A minibinder against a DUF4440 domain-containing protein from Gammaproteobacteria

Arginine gives this site its character. The target, a DUF4440 domain-containing protein shown here as what may be a single domain, presents two strand arginines that share one aspartate of the binder, and a third in a loop that meets another. Every structure and every binding effect described here is computed; none has been measured.

Target sequence: MNAQTQSEQTLMELEREAYRRTMARDIAWMKALHAKDALMFSPGSEAKLASDVYDAALAQQPEQSRSESDSGAQTEGGQGNGGFFWEPVSAQVSASDDMGWVHGVITITDADGKQRHGKYVSVWVKENGQWKVAAEIRNNND

Starting design, a 91-residue minibinder: MSLKERKLLRYKKALEKIKKIVEELIKKNPDYVFDTVQIKEISEAIENGEDPDDVRQMLQLLIFDINLFMAANGHEGVDPSEELKKEEKKI

The strand arginines are target Arg116 and Arg138, both salt-bridged to binder Asp31 on helix 2; the loop arginine is target Arg25, paired with binder Asp65 on helix 3. Around these charges the surface is mixed. Binder Phe34 and Phe69 lie against target Phe84, binder Val37 rests on Gly82 and Asp110, and binder Phe64 covers Arg25, Ile27, Ala57 and Gln61. Binder Asn67 hydrogen-bonds target Gln60, and binder Asn73 does the same with Arg138. Each variant below is compared with the best design so far.

1. The first variant is Gln60Met + Leu68Ser, both on binder helix 3. It seems that this pair, placed in the starting design, is strongly unfavorable to predicted binding. Gln60 had only a marginal contact with target Pro62, while Leu68 lay near Ile27, Val53 and Ala57. The model finds no reliable placement for the variant, so there are no new contacts to read. Serine's small, polar side chain probably suits that greasy neighborhood less well than leucine, but the two edits are not separated. The starting design stands.

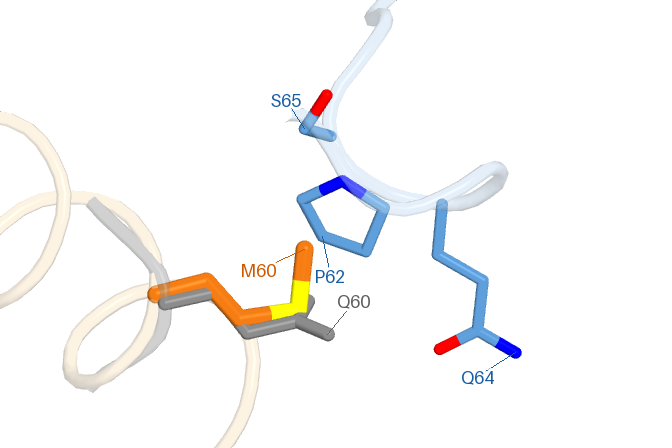
Close-up of Gln60Met laid onto the earlier design's pose, with the old side chain gray, the new one orange and target Pro62, Gln64 and Ser65 blue. The close-ups each come from a single predicted structure, whose polar contacts are dashed; the description keeps to bonds found in a majority of the models.

2. Next comes Asp31Gln + Thr36Arg on helix 2. Once both are made, the predicted interaction with the target is severely undermined. Asp31 touched Ile108, bridged Arg116 and Arg138, and hydrogen-bonded Asn140; Gln31 keeps hydrogen bonds to Arg138 and Asn140 but loses Ile108 and Arg116. Thr36 gives up its hydrogen bond to the backbone of Ala111, and Arg36 forms a salt bridge with target Asp110 instead. The new charge pair evidently does not make up for the losses, though which edit costs more is unclear. Neither is kept.

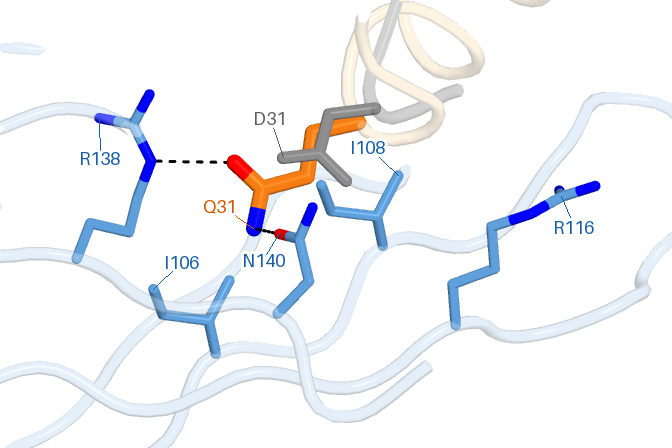
Close-up of Asp31Gln, with target Ile106, Ile108, Arg116, Arg138 and Asn140.

3. Asn73Asp + Gly74Leu changes the end of helix 3 and the loop after it. Under this pair, the predicted affinity of the binder hardly moves. Asn73 hydrogen-bonded target Arg138; Asp73 forms a salt bridge with it, as its negative charge allows. Leu74 stays at the fringe of Gly44, Ser45 and Lys48, much as Gly74 did. Exchanging one polar partner of Arg138 for another plausibly leaves the balance unchanged. The starting design remains the reference.

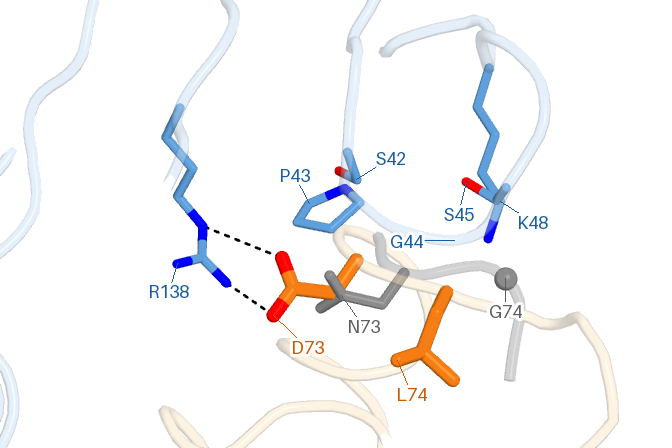
Close-up of Asn73Asp and Gly74Leu, with target Ser42, Pro43, Gly44, Ser45, Lys48 and Arg138.

4. Asp65Tyr + Asn73Met replaces two polar residues on helix 3. It seems that this pair, in the best design so far, is strongly unfavorable to predicted binding. Asp65 held target Arg25 through a salt bridge, and Asn73 hydrogen-bonded Arg138. The variant has no dependable modelled pose. Tyrosine lacks the negative charge that paired with Arg25, and methionine cannot replace asparagine's hydrogen bond; either loss could contribute. Both edits are dropped.

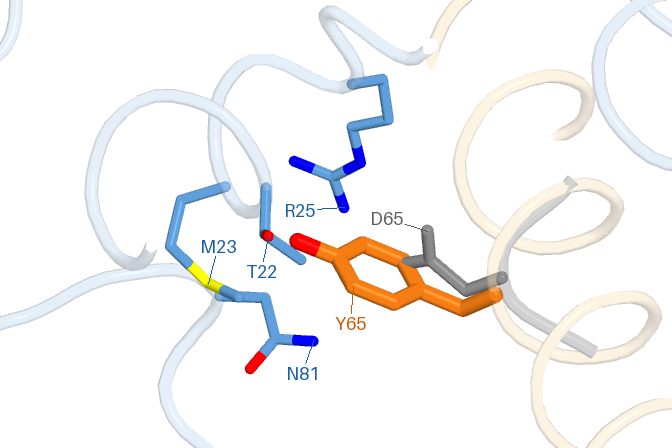
Close-up of Asp65Tyr laid onto the earlier design's pose, with target Thr22, Met23, Arg25 and Asn81.

5. Leu61Gln + Phe64Tyr alters two neighbors on helix 3. Once they are made, the predicted interaction is severely undermined. Leu61 only grazed target Arg25, whereas Phe64 covered Arg25, Ile27, Ala57 and Gln61. The model cannot place this variant with confidence. Tyrosine keeps the ring but adds a polar hydroxyl, which may be unwelcome near Ile27 and Ala57; the glutamine could also share the blame. The best design so far is unchanged.

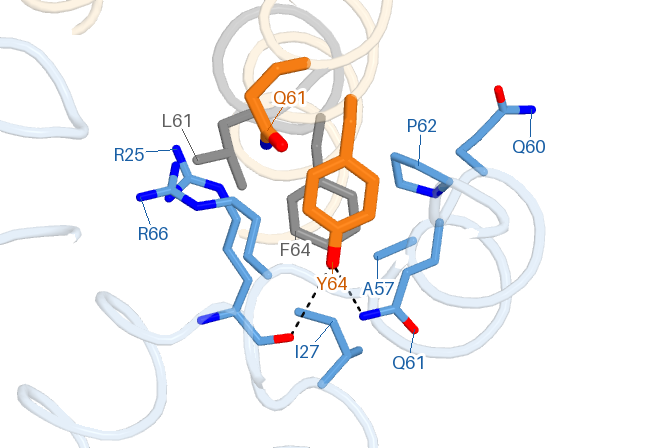
Close-up of Leu61Gln and Phe64Tyr, with target Arg25, Ile27, Ala57, Gln60, Gln61, Pro62 and Arg66.

6. Pro30Ile + Asn67Asp touches both binding helices. Under this pair, the predicted affinity moves sharply downward. Pro30, on helix 2, lay against target Arg116; Asn67, on helix 3, both touched and hydrogen-bonded Gln60. No trustworthy pose emerges for the variant. Aspartate brings a negative charge to a spot where a neutral side chain met a neutral glutamine, which may hurt, but the proline edit cannot be excluded. Neither goes forward.

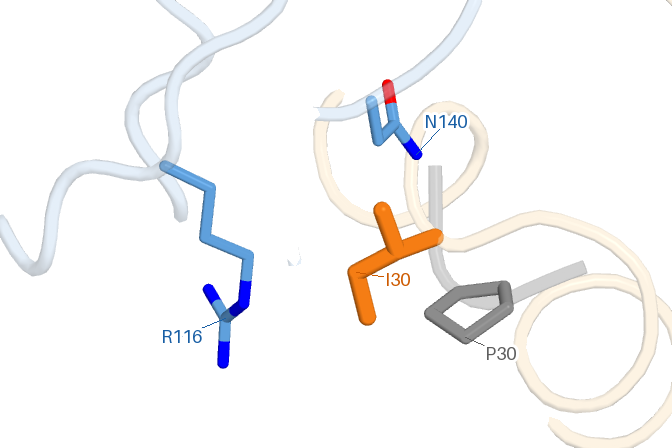
Close-up of Pro30Ile, with target Arg116 and Asn140.

7. Gln38Ile + Arg56Ser pairs a site at the interface edge with one that has no steady target contact. It seems that, in the best design so far, the pair is strongly unfavorable to predicted binding. Gln38, on helix 2, sat lightly by target Arg25 and Asn81. Isoleucine would put a greasy side chain beside those polar residues, a possible part of the cost. Since the modelled complex is unreliable and Arg56 made no contact, the contacts do not explain so large a drop. The earlier design is retained.

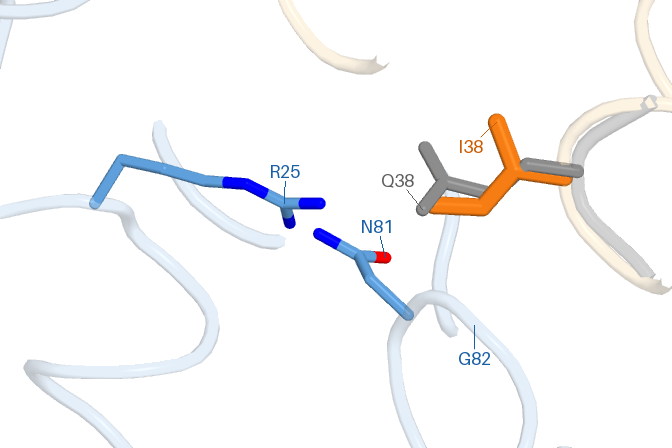
Close-up of Gln38Ile, with target Arg25, Asn81 and Gly82.

8. Asp31Pro + Phe34Tyr returns to helix 2. Once both are made, the predicted interaction is undermined, plainly but not drastically. Pro31 still touches Ile108 and Asn140 but has lost both strand arginines. Tyr34 keeps Gly83 and Phe84, adds Gly82, and hydrogen-bonds target Arg25. The likely cost is at position 31, where proline's side chain cannot pair with arginine, though the edits were tested only together. Both are set aside.

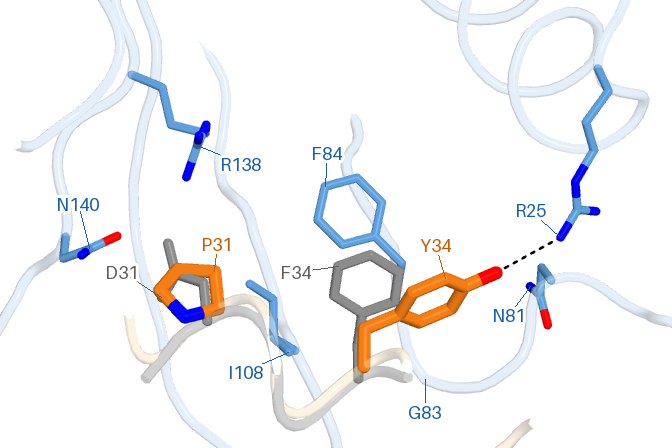
Close-up of Asp31Pro and Phe34Tyr, with target Arg25, Asn81, Gly83, Phe84, Ile108, Arg138 and Asn140.

9. Gln57Glu + Leu61Asn sits on helix 3. Under this pair, the predicted affinity moves clearly upward. Asn61 now rests on target Arg25, which Leu61 barely reached; a polar side chain plausibly suits that charged neighbor better. Glu57 has only a faint contact, with target Asp70 in place of Gln64, and offers no obvious reason for a gain. Asp31 loses its salt bridge with Arg138 in this model, yet the variant still comes out ahead. Both edits are carried forward in the new best design so far.

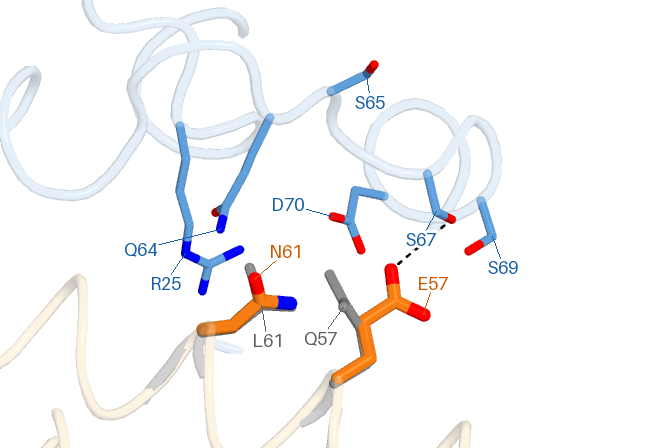
Close-up of Gln57Glu and Leu61Asn, with target Arg25, Gln64, Ser65, Ser67, Ser69 and Asp70.

10. Phe64Gly + Asp65Glu is made in that updated design. It seems that the pair is strongly unfavorable to predicted binding. Glycine removes the whole side chain that covered Arg25, Ile27, Ala57 and Gln61. Glu65 keeps the negative charge of Asp65 but is longer. With no confident placement, the fate of the Arg25 salt bridge is unknown; losing the bulk of Phe64 is the simpler suspect. The best design so far keeps Phe64 and Asp65.

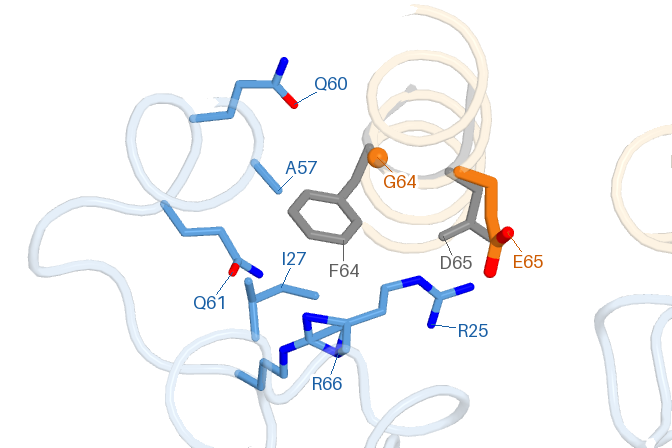
Close-up of Phe64Gly and Asp65Glu laid onto the earlier design's pose, with target Arg25, Ile27, Ala57, Gln60, Gln61 and Arg66.

11. Val37Ala + Glu57Ser trims one residue on each binding helix. Once they are made, the predicted interaction is severely undermined. Val37 touched target Gly83 and Asp110, while Glu57 had only its faint contact with Asp70. The variant's pose is not reliable. Alanine's smaller side chain probably fills less of the space beside Gly83, but the serine edit was made at the same time. Neither is adopted.

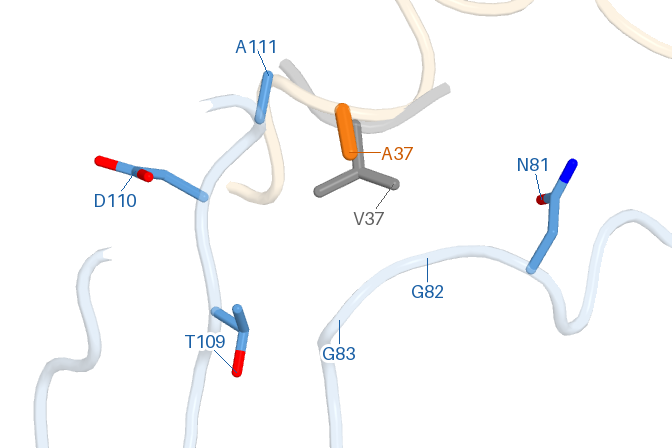
Close-up of Val37Ala, with target Asn81, Gly82, Gly83, Thr109, Asp110 and Ala111.

12. Phe34Leu + Lys40Phe swaps side chains along helix 2. Under this pair, the predicted affinity moves sharply downward. Phe34 touched Gly83, Phe84 and Ile108; the smaller Leu34 keeps only Phe84. Lys40 lay on Ala111 and hydrogen-bonded its backbone, and Phe40 manages little more than a brush with it. Thr36 also loses its hydrogen bond to that backbone. The reduced contact at both positions is a reasonable explanation, without saying which matters more. The earlier side chains are restored.

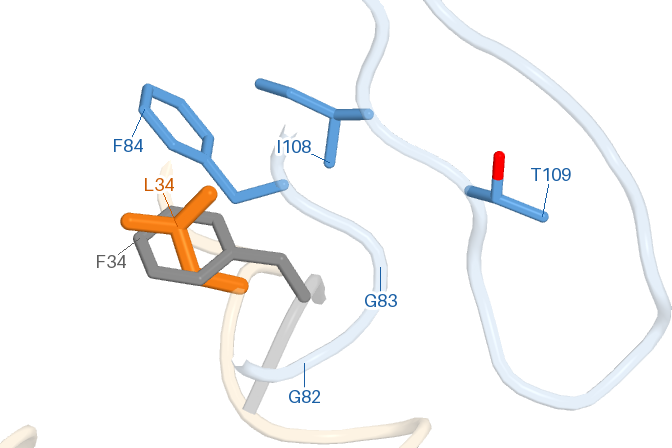
Close-up of Phe34Leu, with target Gly82, Gly83, Phe84, Ile108 and Thr109.

13. Asp35Val + Ala72Glu combines a helix 2 edit with one on helix 3. It seems that the pair, in the best design so far, is favorable to predicted binding, by a clear margin. Val35 has no steady contact, where Asp35 only skirted Gly82. Ala72 touched Val53; the longer Glu72 reaches Met40, and its backbone hydrogen-bonds Ser42. Elsewhere, Asp31 regains its salt bridge with Arg138. Glu72's added reach may help, but the edits are not separated. Both are carried forward, joining Glu57 and Asn61.

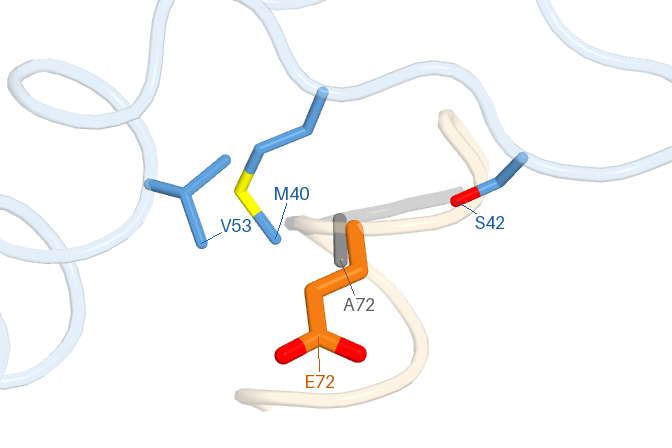
Close-up of Ala72Glu, with target Met40, Ser42 and Val53.

14. Met58Ile + Gly74Ala changes two residues with little or no hold on the target. Once they are made, the predicted interaction is preserved about as it was. Position 58 has no steady contact before or after, and Ala74 stays at the edge of Gly44 and Ser45. Asp65 loses a hydrogen bond to the backbone of Asn81, and Phe69 its contact with Arg138, without visible penalty. Such peripheral edits would be expected to matter little. The best design so far stays in place.

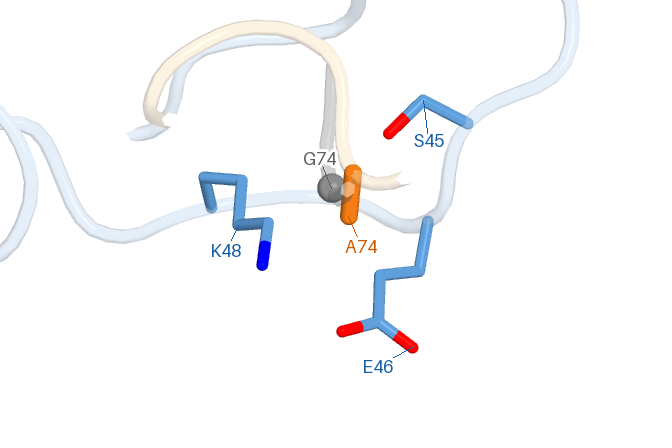
Close-up of Gly74Ala, with target Ser45, Glu46 and Lys48.

15. Glu57Leu + Asn67Gln revisits two helix 3 positions. Under this pair, the predicted affinity does not move appreciably. Gln67 still touches and hydrogen-bonds target Gln60, as its amide group permits. Glu57 had only a slight contact with Glu76, and Leu57 has none. The charge at position 57 therefore looks dispensable in this context. Neither edit is taken up.

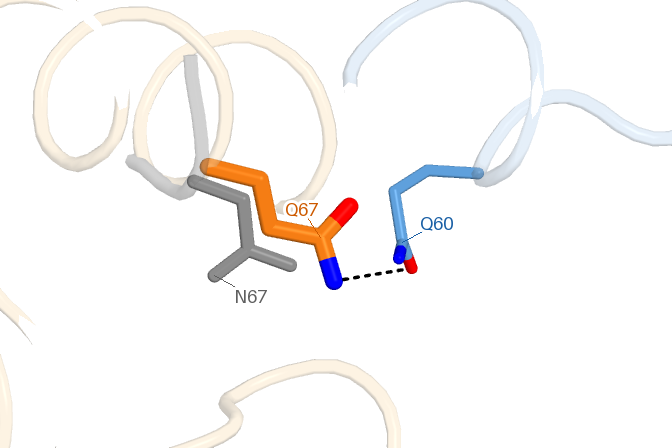
Close-up of Asn67Gln, with target Gln60.

16. Asp31Asn + Met58Glu removes one negative charge and adds another. It seems that the pair is inconsequential for predicted binding. Asn31 loses both salt bridges but still touches Ile108 and hydrogen-bonds Arg116 and Asn140. Glu58 makes no steady contact, while Glu72 gains a salt bridge with Arg138. That new bridge and the retained polar contacts may offset the lost charge. The best design so far keeps Asp31.

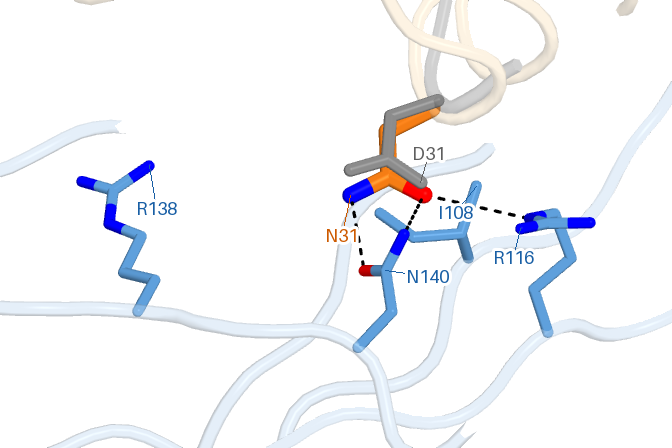
Close-up of Asp31Asn, with target Ile108, Arg116, Arg138 and Asn140.

17. Met58Leu + Asn67Thr stays on helix 3. Once both are made, the predicted interaction is preserved as in the best design so far. Thr67 still touches Gln60 but no longer hydrogen-bonds it, and Leu58 remains without steady contact. Leu68 gains contacts with Tyr54 and Ala57, which may compensate. The design is left as it was.

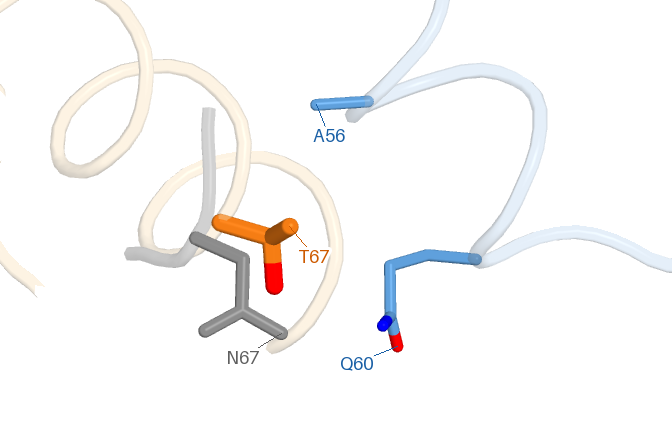
Close-up of Asn67Thr, with target Ala56 and Gln60.

18. Asn61Trp + Asn73Tyr introduces two large aromatics on helix 3. Under this pair, the predicted affinity moves clearly downward. Trp61 still lies on Arg25. Tyr73 keeps the hydrogen bond to Arg138 and touches Ser42, but position 73 loses its backbone hydrogen bond to Ser45. With the main partners retained, the contacts explain the decline only partly; the added bulk may be hard to accommodate. Both asparagines stay.

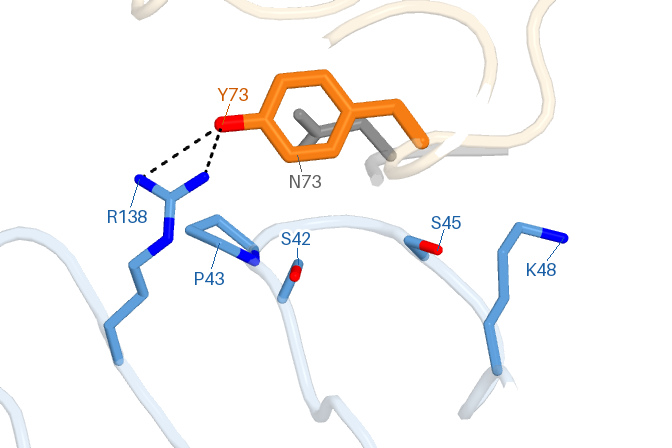
Close-up of Asn73Tyr, with target Ser42, Pro43, Ser45, Lys48 and Arg138.

19. Phe64Ile + Ala71Gln is the last variant. It seems that the pair is inconsequential for predicted binding. Ile64 keeps Arg25 and Gln61 and gains Pro62, but gives up Ile27, Ala57 and Gln60. Gln71 still touches Val53 and adds Ala56. A greasy side chain without a ring appears to suffice at position 64 here, perhaps helped by the larger residue at 71. Neither edit is retained.

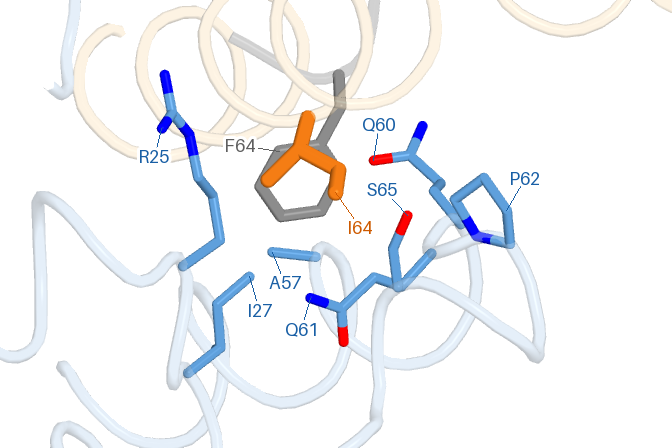
Close-up of Phe64Ile, with target Arg25, Ile27, Ala57, Gln60, Gln61, Pro62 and Ser65.

The overall best is therefore the design from the thirteenth variant, carrying Asp35Val, Gln57Glu, Leu61Asn and Ala72Glu. Its predicted binding is far better than that of the starting design.

Final design: MSLKERKLLRYKKALEKIKKIVEELIKKNPDYVFVTVQIKEISEAIENGEDPDDVREMLQNLIFDINLFMAENGHEGVDPSEELKKEEKKI

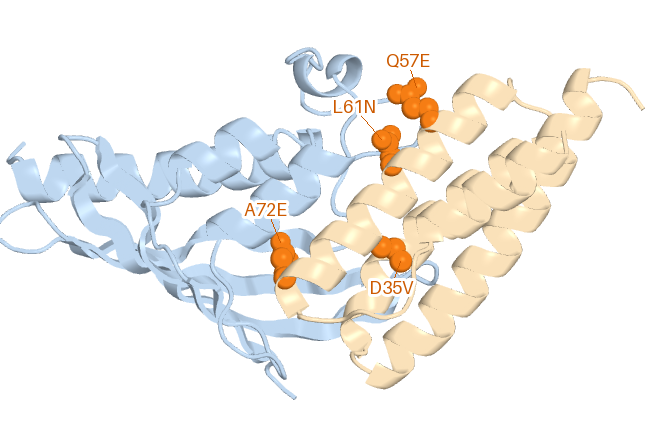
The whole final complex, with the target pale blue, the binder pale orange and the side chains that differ from the start shown as orange spheres.

What this target wants, as far as the predictions go, is a two-helix surface that answers its arginines with polar or acidic groups and fills the spaces between them with greasy ones. At binder position 31, they favor a short side chain that can hydrogen-bond Arg116 and Asn140 while touching Ile108. Aspartate does this, and asparagine is tolerated; glutamine and proline appear only in losing pairs. At 65, aspartate facing Arg25 is the safe choice, since both replacements coincide with large losses, though never alone. At 73, asparagine or aspartate can serve Arg138.

The greasy positions call for bulk. Phe34 and Val37 are best kept, although the evidence against their smaller replacements comes from pairs. Position 64 accepts phenylalanine or isoleucine, while glycine and tyrosine occur only in failing combinations. Leu68 deserves similar caution. On helix 2, Thr36 and Lys40 both reach the backbone of Ala111 and are worth preserving.

Position 67 is more forgiving: asparagine, glutamine and threonine all keep contact with Gln60, but aspartate remains suspect. Positions 58 and 74 tolerate several side chains and promise little. Asn61 beside Arg25 and Glu72 near Met40 belong to the two pairs that improve the prediction, so they merit keeping, with their individual shares unsettled. The things to avoid are bulky aromatics at 61 and 73 together, and any edit that strips polar partners from the arginines without replacing them.